Client: The target is the damage-inducible protein DinB from Thermoanaerobaculum.

Target sequence: MNKNLTELLGYFKMEARITERLFSHLTEASLAQRVTEKDRSLGEMAWHLVTSIPEMLGYLGLQVPGPAPEAPPPASAHELLEAYRQVSQGALTAMAHSWTDQSLSEVHDIYGYRWSKAQIVWALLFHQTHHRGAMTVLMRQAGLKLPEIYGPSRDSQERHG

Starting minibinder: SDDDEEFFAFAQTEEGQQFLLDMMEAILEYLHDHDDDDDGDEERAFLEEMLMMLKYLYFFPDNDPEQFFQMIRFTLEH

Computed backbone of the complex, before any changes:
Amino acid sequence: MNKNLTELLGYFKMEARITERLFSHLTEASLAQRVTEKDRSLGEMAWHLVTSIPEMLGYLGLQVPGPAPEAPPPASAHELLEAYRQVSQGALTAMAHSWTDQSLSEVHDIYGYRWSKAQIVWALLFHQTHHRGAMTVLMRQAGLKLPEIYGPSRDSQERHG
Amino acid sequence: SDDDEEFFAFAQTEEGQQFLLDMMEAILEYLHDHDDDDDGDEERAFLEEMLMMLKYLYFFPDNDPEQFFQMIRFTLEH
Repeated sequence: MNKNLTELLGYFKMEARITERLFSHLTEASLAQRVTEKDRSLGEMAWHLVTSIPEMLGYLGLQVPGPAPEAPPPASAHELLEAYRQVSQGALTAMAHSWTDQSLSEVHDIYGYRWSKAQIVWALLFHQTHHRGAMTVLMRQAGLKLPEIYGPSRDSQERHG
Repeated sequence: SDDDEEFFAFAQTEEGQQFLLDMMEAILEYLHDHDDDDDGDEERAFLEEMLMMLKYLYFFPDNDPEQFFQMIRFTLEH
């Protein structure tokens, strides 16, 4: 079964939309929330999601506009949201512009393993999903109301039945 | 392990692909039904990770199990 670039970018876009919705509910007061002093704060976790996109895709030779890996997290929740929008949209644009279906099977020696471009994008998707889950837990601990992601669309469909 | 290899082999079959789709639909249905549950954030995060694993296996039915576990390890370490 041949999977193609359009399908992969669709998965990336869907995951990025979910993460973006969470970012839109961050507050500046919540960014200091952490489980322990040794753990990333909510703000540091959100920034990790932002910086990981251009960093991981950079190993594939993609130049995704975004903050440098060592740049400090901004103090503003609005700047975090805008930075996530920039890197996620930039990643989609860069992959669509630079890659074809054939690119997806190209193998790279990365992280000590031999991974295809598609495998590395899925590693990024797993990374994003994992840390987004940690982010939702911290947001709840900070007293934030999490956005509805799955329910409103389904409820609307069922009501017209 | 042997159980992992058997599951990856099953995932490559037409029946395995349909099972993955059915599981994804069941998880999505559960997430829709419980989207407003204030106490379910850890369960939601776990189910979103499971959903991502199923999407990966569906997208990559021929994927080497070793590469899948390498990717999971990378995620947990970074």

Consultant: The structures and binding outcomes here are computed, not measured, and may be mistaken.

Client: What does T75L do to the binder?

Consultant: It ranks lower than the starting design, our incumbent. In helix 4, T75 rests against the target's H127 and H130. Leucine keeps H127 but trades H130 for F126, while the binder's I72 loses F126. A small polar side chain may suit these histidines better.

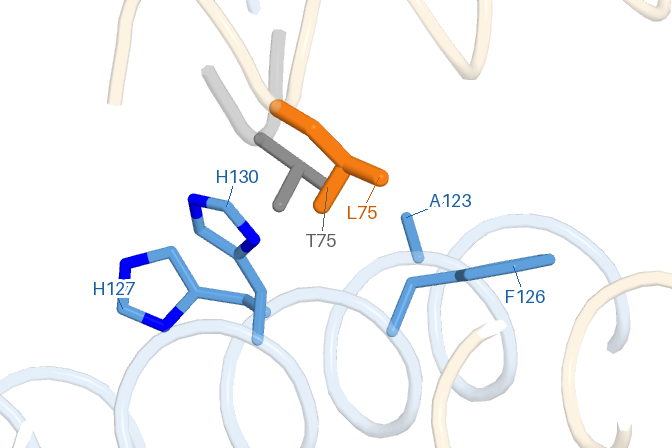
T75L near target F126, H127 and H130, with the old side chain gray, the new one orange and target residues blue. In every panel, a dashed line is a polar contact in that particular model; a bond that most other predictions lack is treated as absent in the text.

Client: How about H32L+F68L+F74E?

Consultant: That mutant comes out far behind in the prediction. In the incumbent, H32 in helix 2 hydrogen-bonds to the backbone of target Y150. In helix 4, F68 meets target F126, and F74 lies against target M56, Y111 and W115. A charge in that hydrophobic patch is plausibly costly, but the mutant cannot be placed reliably, and no mutation can be blamed alone.

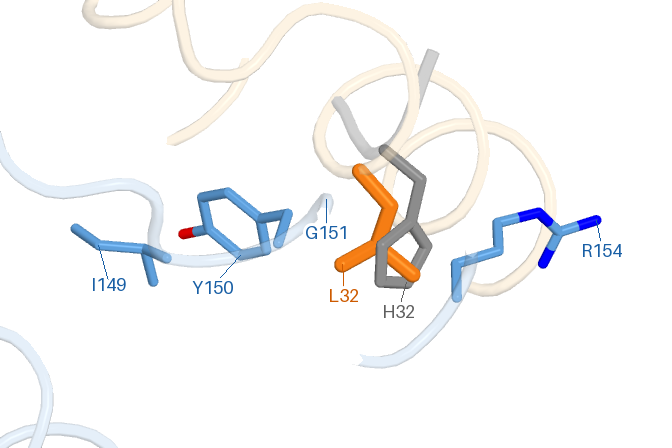
H32L laid onto the incumbent's pose, near target I149, Y150, G151 and R154.

Client: And D35V?

Consultant: It is predicted to bind more weakly. The loop residue D35 hydrogen-bonds to the target backbone at I149, Y150 and G151. Valine's side chain cannot make such bonds and touches only target E148, suggesting that this stretch of backbone wants a polar partner.

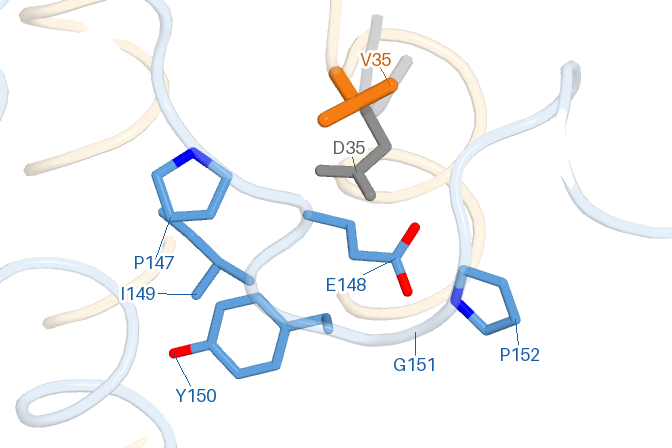
D35V beside the target loop from P147 to P152.

Client: What happens with Y58F+N63Y+T75E?

Consultant: It ranks much lower. Beforehand, Y58 in helix 3 touches target K3, the loop residue N63 hydrogen-bonds to target Q119, and T75 sits by the target histidines. No dependable arrangement emerges for the mutant. Extra bulk at 63 or charge at 75 could be responsible, but their effects cannot be separated.

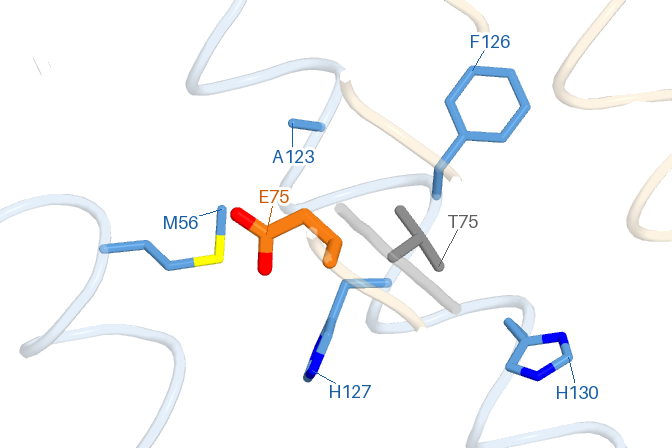
T75E with target F126, H127 and H130.

Client: What about R44Y?

Consultant: It is expected to be a far weaker binder. R44 in helix 3 leans on target I149, whereas tyrosine finds no lasting partner. The binder's L31 and H32 also lose contacts with target Y150, and D35 with target E148. The mutation seems to unsettle the wider hold on that loop.

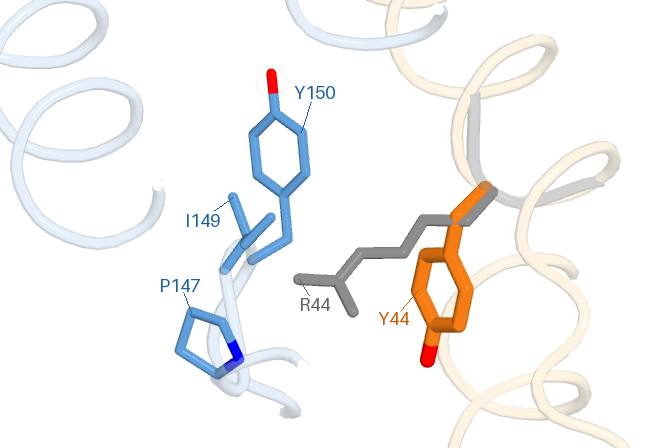
R44Y near target P147, I149 and Y150.

Client: How does F74M fare?

Consultant: This one comes out behind in the prediction. Methionine still reaches target Y111 and W115 but misses M56, and the binder's Q70 loses its hydrogen bond to target W115. A broad ring probably fills this largely aromatic site better than a slim, flexible chain.

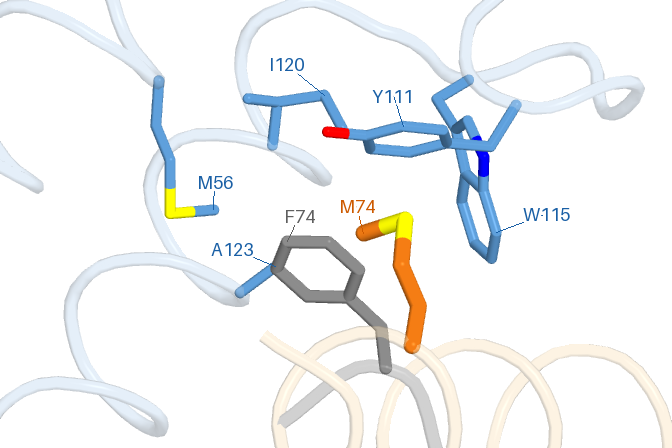
F74M among target M56, Y111 and W115.

Client: And Q17V+K55N+F59Y?

Consultant: Weaker binding is predicted. Position 17, in helix 2, has no lasting target contact either way. In helix 3, N55 stays against target Y11 and W122 but exchanges lysine's salt bridge to E15 for a hydrogen bond to R159. Y59 gives up target K3 and bonds to the backbone of N2 and N4. Contacts with target E148 and Y150 also disappear. Losing the charge pair may matter, though it is not isolated here.

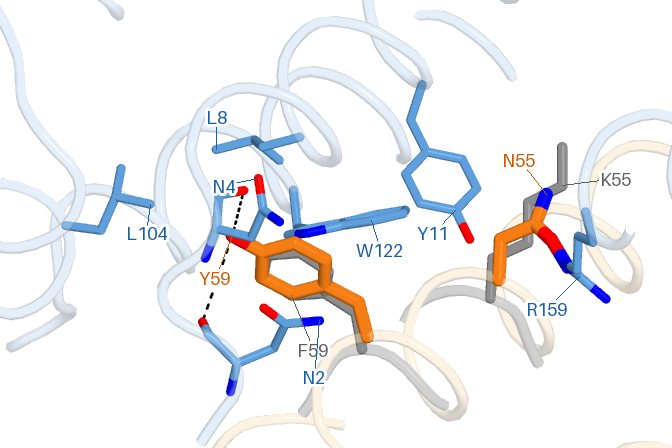
F59Y and K55N with target N2, N4, Y11, W122 and R159.

Client: What comes of E49D+Y56K+I72V?

Consultant: It ranks far below the incumbent. In helix 3, E49 originally hydrogen-bonds to target H130, while Y56 bonds to target Q119 and lies against W122 and F126. I72 in helix 4 also meets target F126. Shortening two side chains and replacing a ring with a charge might undermine this surface, but there is no trustworthy model of the mutant complex to confirm it.

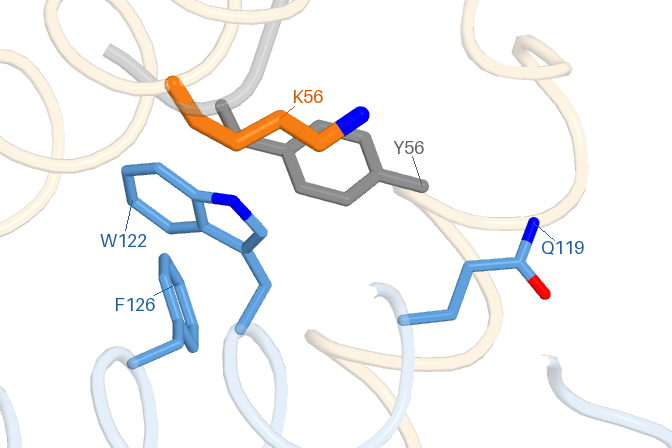
Y56K near target Q119, W122 and F126.

Client: How about D35P+K55R+F74W?

Consultant: The prediction puts it behind. Proline gives up all of D35's steady contacts with the target loop. R55 preserves the salt bridge to target E15, and W74 keeps phenylalanine's partners while adding target Y113, A123 and H127. Given D35V, the lost backbone bonds are a reasonable suspect, although arginine could contribute.

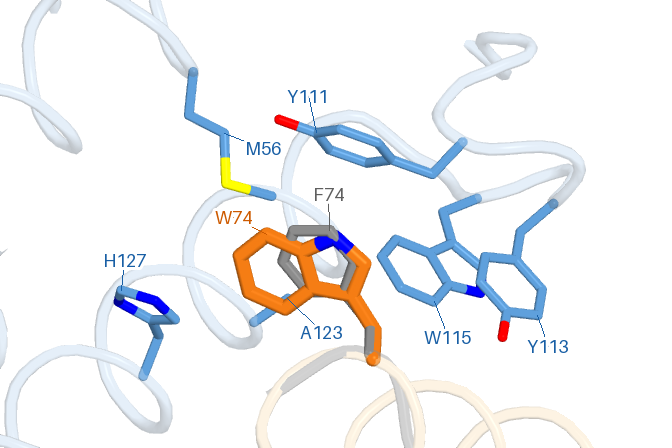
F74W among target M56, Y111, Y113, W115, A123 and H127.

Client: What does E48D do?

Consultant: It is predicted to bind more tightly and becomes the incumbent. In helix 3, E48 forms a salt bridge with target R132 and a hydrogen bond with Y150. Aspartate keeps the bridge, touches Y150 without that bond, and adds target T129. The shorter acid may fit more snugly. However, it sits near the like charge of target E15, and the binder's D35 loses some contacts while gaining another, so the contacts do not fully explain the gain.

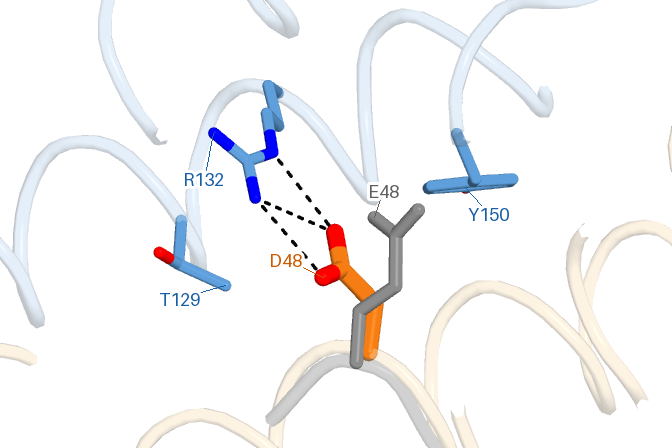
E48D with target T129, R132 and Y150.

Client: With D48 in place, what about D35P+E49D+Y58R?

Consultant: That ranks lower. Proline again lets go of the target loop, removing bonds to the backbone of E148 and I149. D49 retains the hydrogen bond to target H130. Y58 only grazes the target, and arginine there makes no steady contact. The loss at 35 fits the earlier pattern, but the other mutations are not cleared.

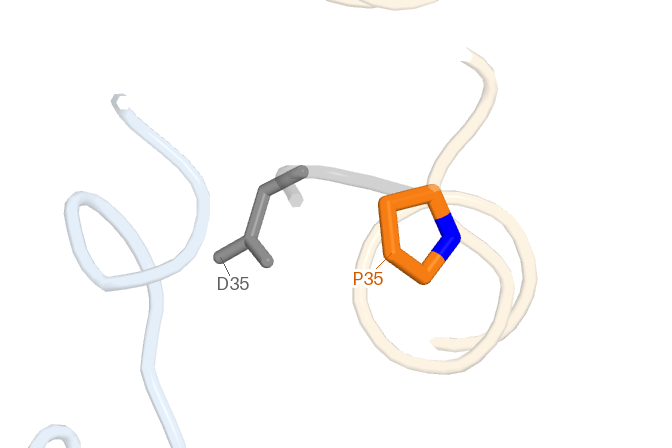
D35P, with the old binder laid onto the new pose and no target residue close enough to draw.

Client: And D48H+E49H+Y56I?

Consultant: Much weaker binding is expected. H48 touches target G133 and Y150 but lacks the salt bridge to R132, while H49 still bonds to target H130. I56 meets target F126 in place of Q119 and W122. Losing both a charge pair and tyrosine's hydrogen bond could explain the drop, though their shares are unknown.

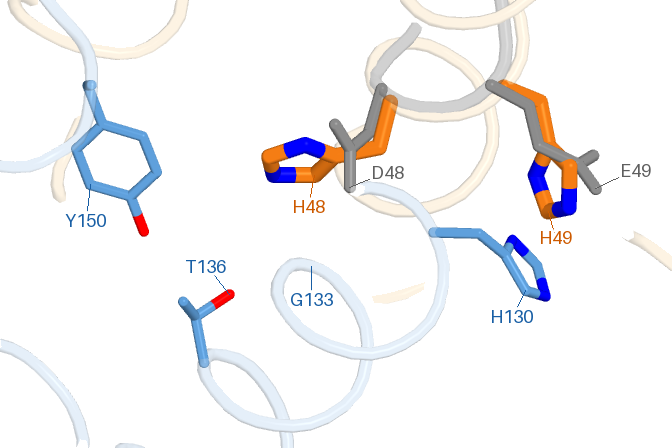
D48H and E49H near target H130, G133, T136 and Y150, with the old binder laid onto the new pose.

Client: What about K55R alone?

Consultant: It comes out behind in the prediction. Arginine keeps target Y11, W122 and the E15 salt bridge, and even adds M14. Elsewhere, the binder's Y56 loses target Q119 as its Q67 picks that residue up. The contacts give no clear cause, but preserving the charge is evidently not enough.

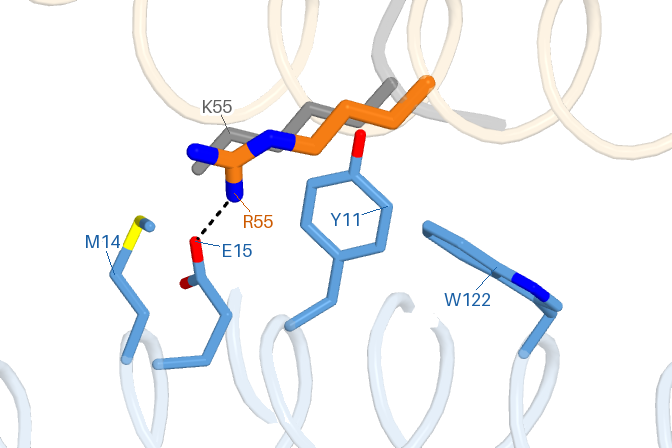
K55R beside target Y11, M14, E15 and W122.

Client: How does D38L+E49R+I72V do?

Consultant: It is expected to be a weaker binder. Loop position 38 only brushes target R140 before and after. R49 loses the hydrogen bond to target H130 and scarcely reaches that residue, while the shorter V72 drops away from target F126. Either loss could plausibly loosen the interface.

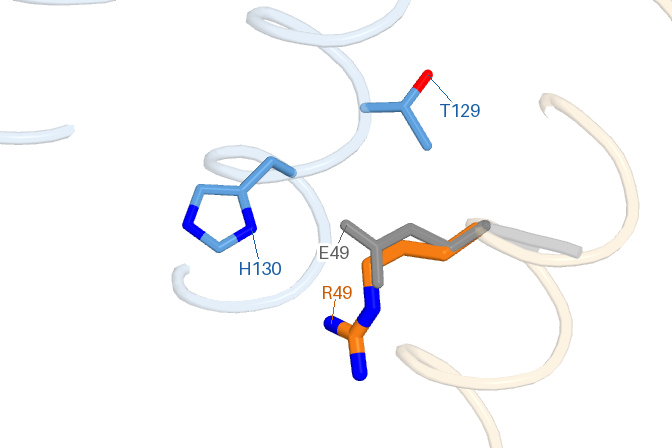
E49R near target T129 and H130.

Client: And D41T+F74W+L76F?

Consultant: This mutant ranks higher and becomes the incumbent, retaining D48. In helix 3, T41 gives up aspartate's salt bridge to target R140 but stays against V137 and R140 and adds T136. W74 extends its reach to target Y113 and A123. In helix 4, F76 settles against target H130, which leucine only skims. The binder's D35 also regains contacts with target I149 and Y150. Fuller surface contact may outweigh the lost bridge, but the credit belongs to the combination.

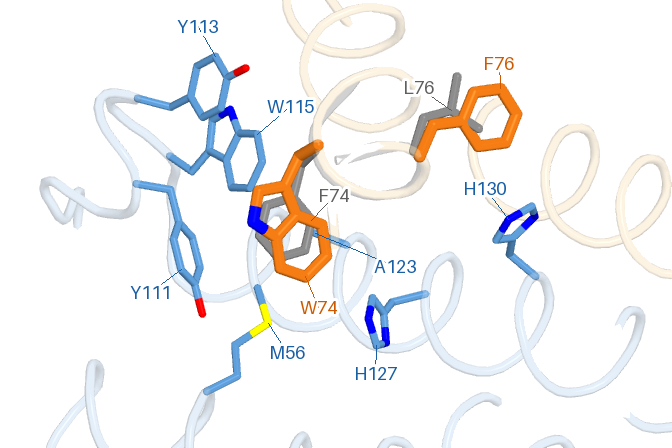
F74W and L76F with target M56, Y111, Y113, W115, A123, H127 and H130.

Client: On that incumbent, what does E49D do?

Consultant: It is predicted to bind far more weakly. Aspartate still hydrogen-bonds to target H130 and adds F126, so the local contacts do not explain it. Farther away, the binder's D35, D36 and R44 lose contacts with target E148, P147 and Y150, respectively. Perhaps reaching the histidine with a shorter chain shifts the binder.

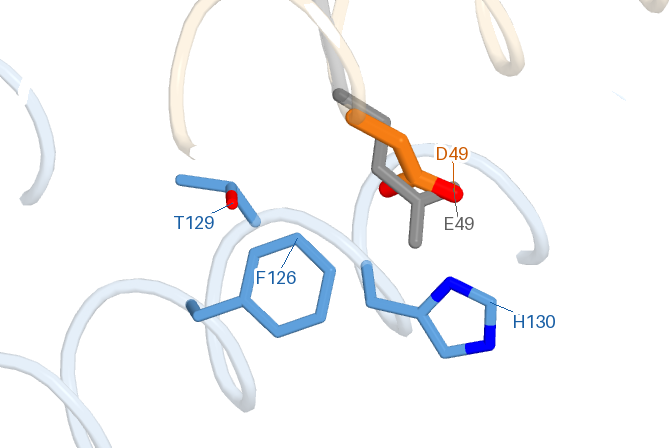
E49D beside target F126, T129 and H130.

Client: What about K55R+Y58R+F60D?

Consultant: It ranks below the incumbent. R55 keeps lysine's partners, and R58 loses tyrosine's faint contacts. The loop residue F60 lies against target A118, Q119 and W122, whereas aspartate leaves them for a salt bridge to target K3. That may be poor compensation for the ring, though K55R already ranks lower by itself on the previous incumbent.

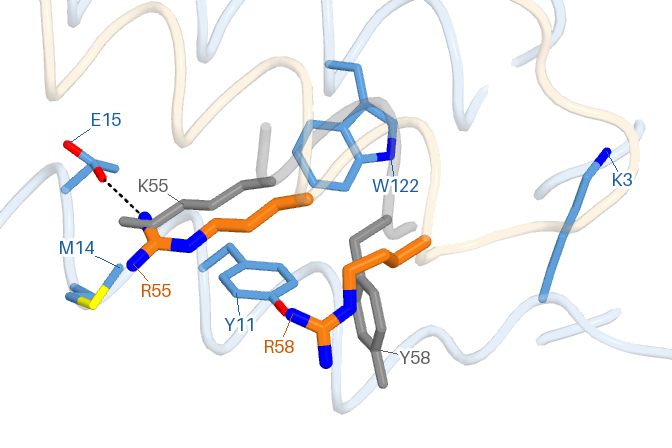
K55R and Y58R near target K3, Y11, M14, E15 and W122.

Client: Which design is best overall?

Consultant: The starting binder with D41T+E48D+F74W+L76F. It comes out ahead of the start in the prediction, with a confidently modelled interface.

Final sequence: SDDDEEFFAFAQTEEGQQFLLDMMEAILEYLHDHDDDDDGTEERAFLDEMLMMLKYLYFFPDNDPEQFFQMIRWTFEH

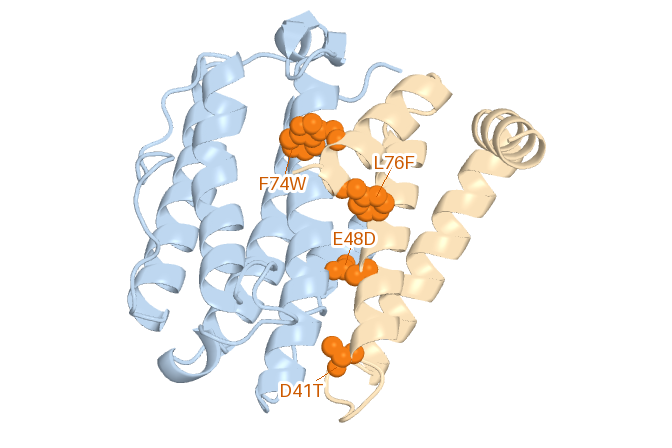
The whole final complex, with the target pale blue, the binder pale orange and side chains that differ from the start as orange spheres.

Client: So what does this target want from a binder?

Consultant: The predictions favor hydrophobic and aromatic side chains over the target surface around W122 and F126, supplied by the binder's M52, M53, Y56, F59, F60, M71 and I72. The methionines there are never varied, so their role rests on contacts alone. Binder position 74 suits a large aromatic against target M56, Y111 and W115, with tryptophan favored in the company of T41 and F76.

Around that core, they favor polar side chains of particular lengths: D35 for the target backbone from E148 to G151, the short D48 for target R132, the longer E49 for target H130, and K55 for target E15. The binder's R44 and T75 are also worth keeping.

They disfavor valine or proline at 35, tyrosine at 44, methionine at 74 and leucine at 75. Combinations that replace the rings at 56, 60 or 74 with charges also rank lower. Even E49D and K55R, which preserve charge and local partners, are predicted to weaken binding.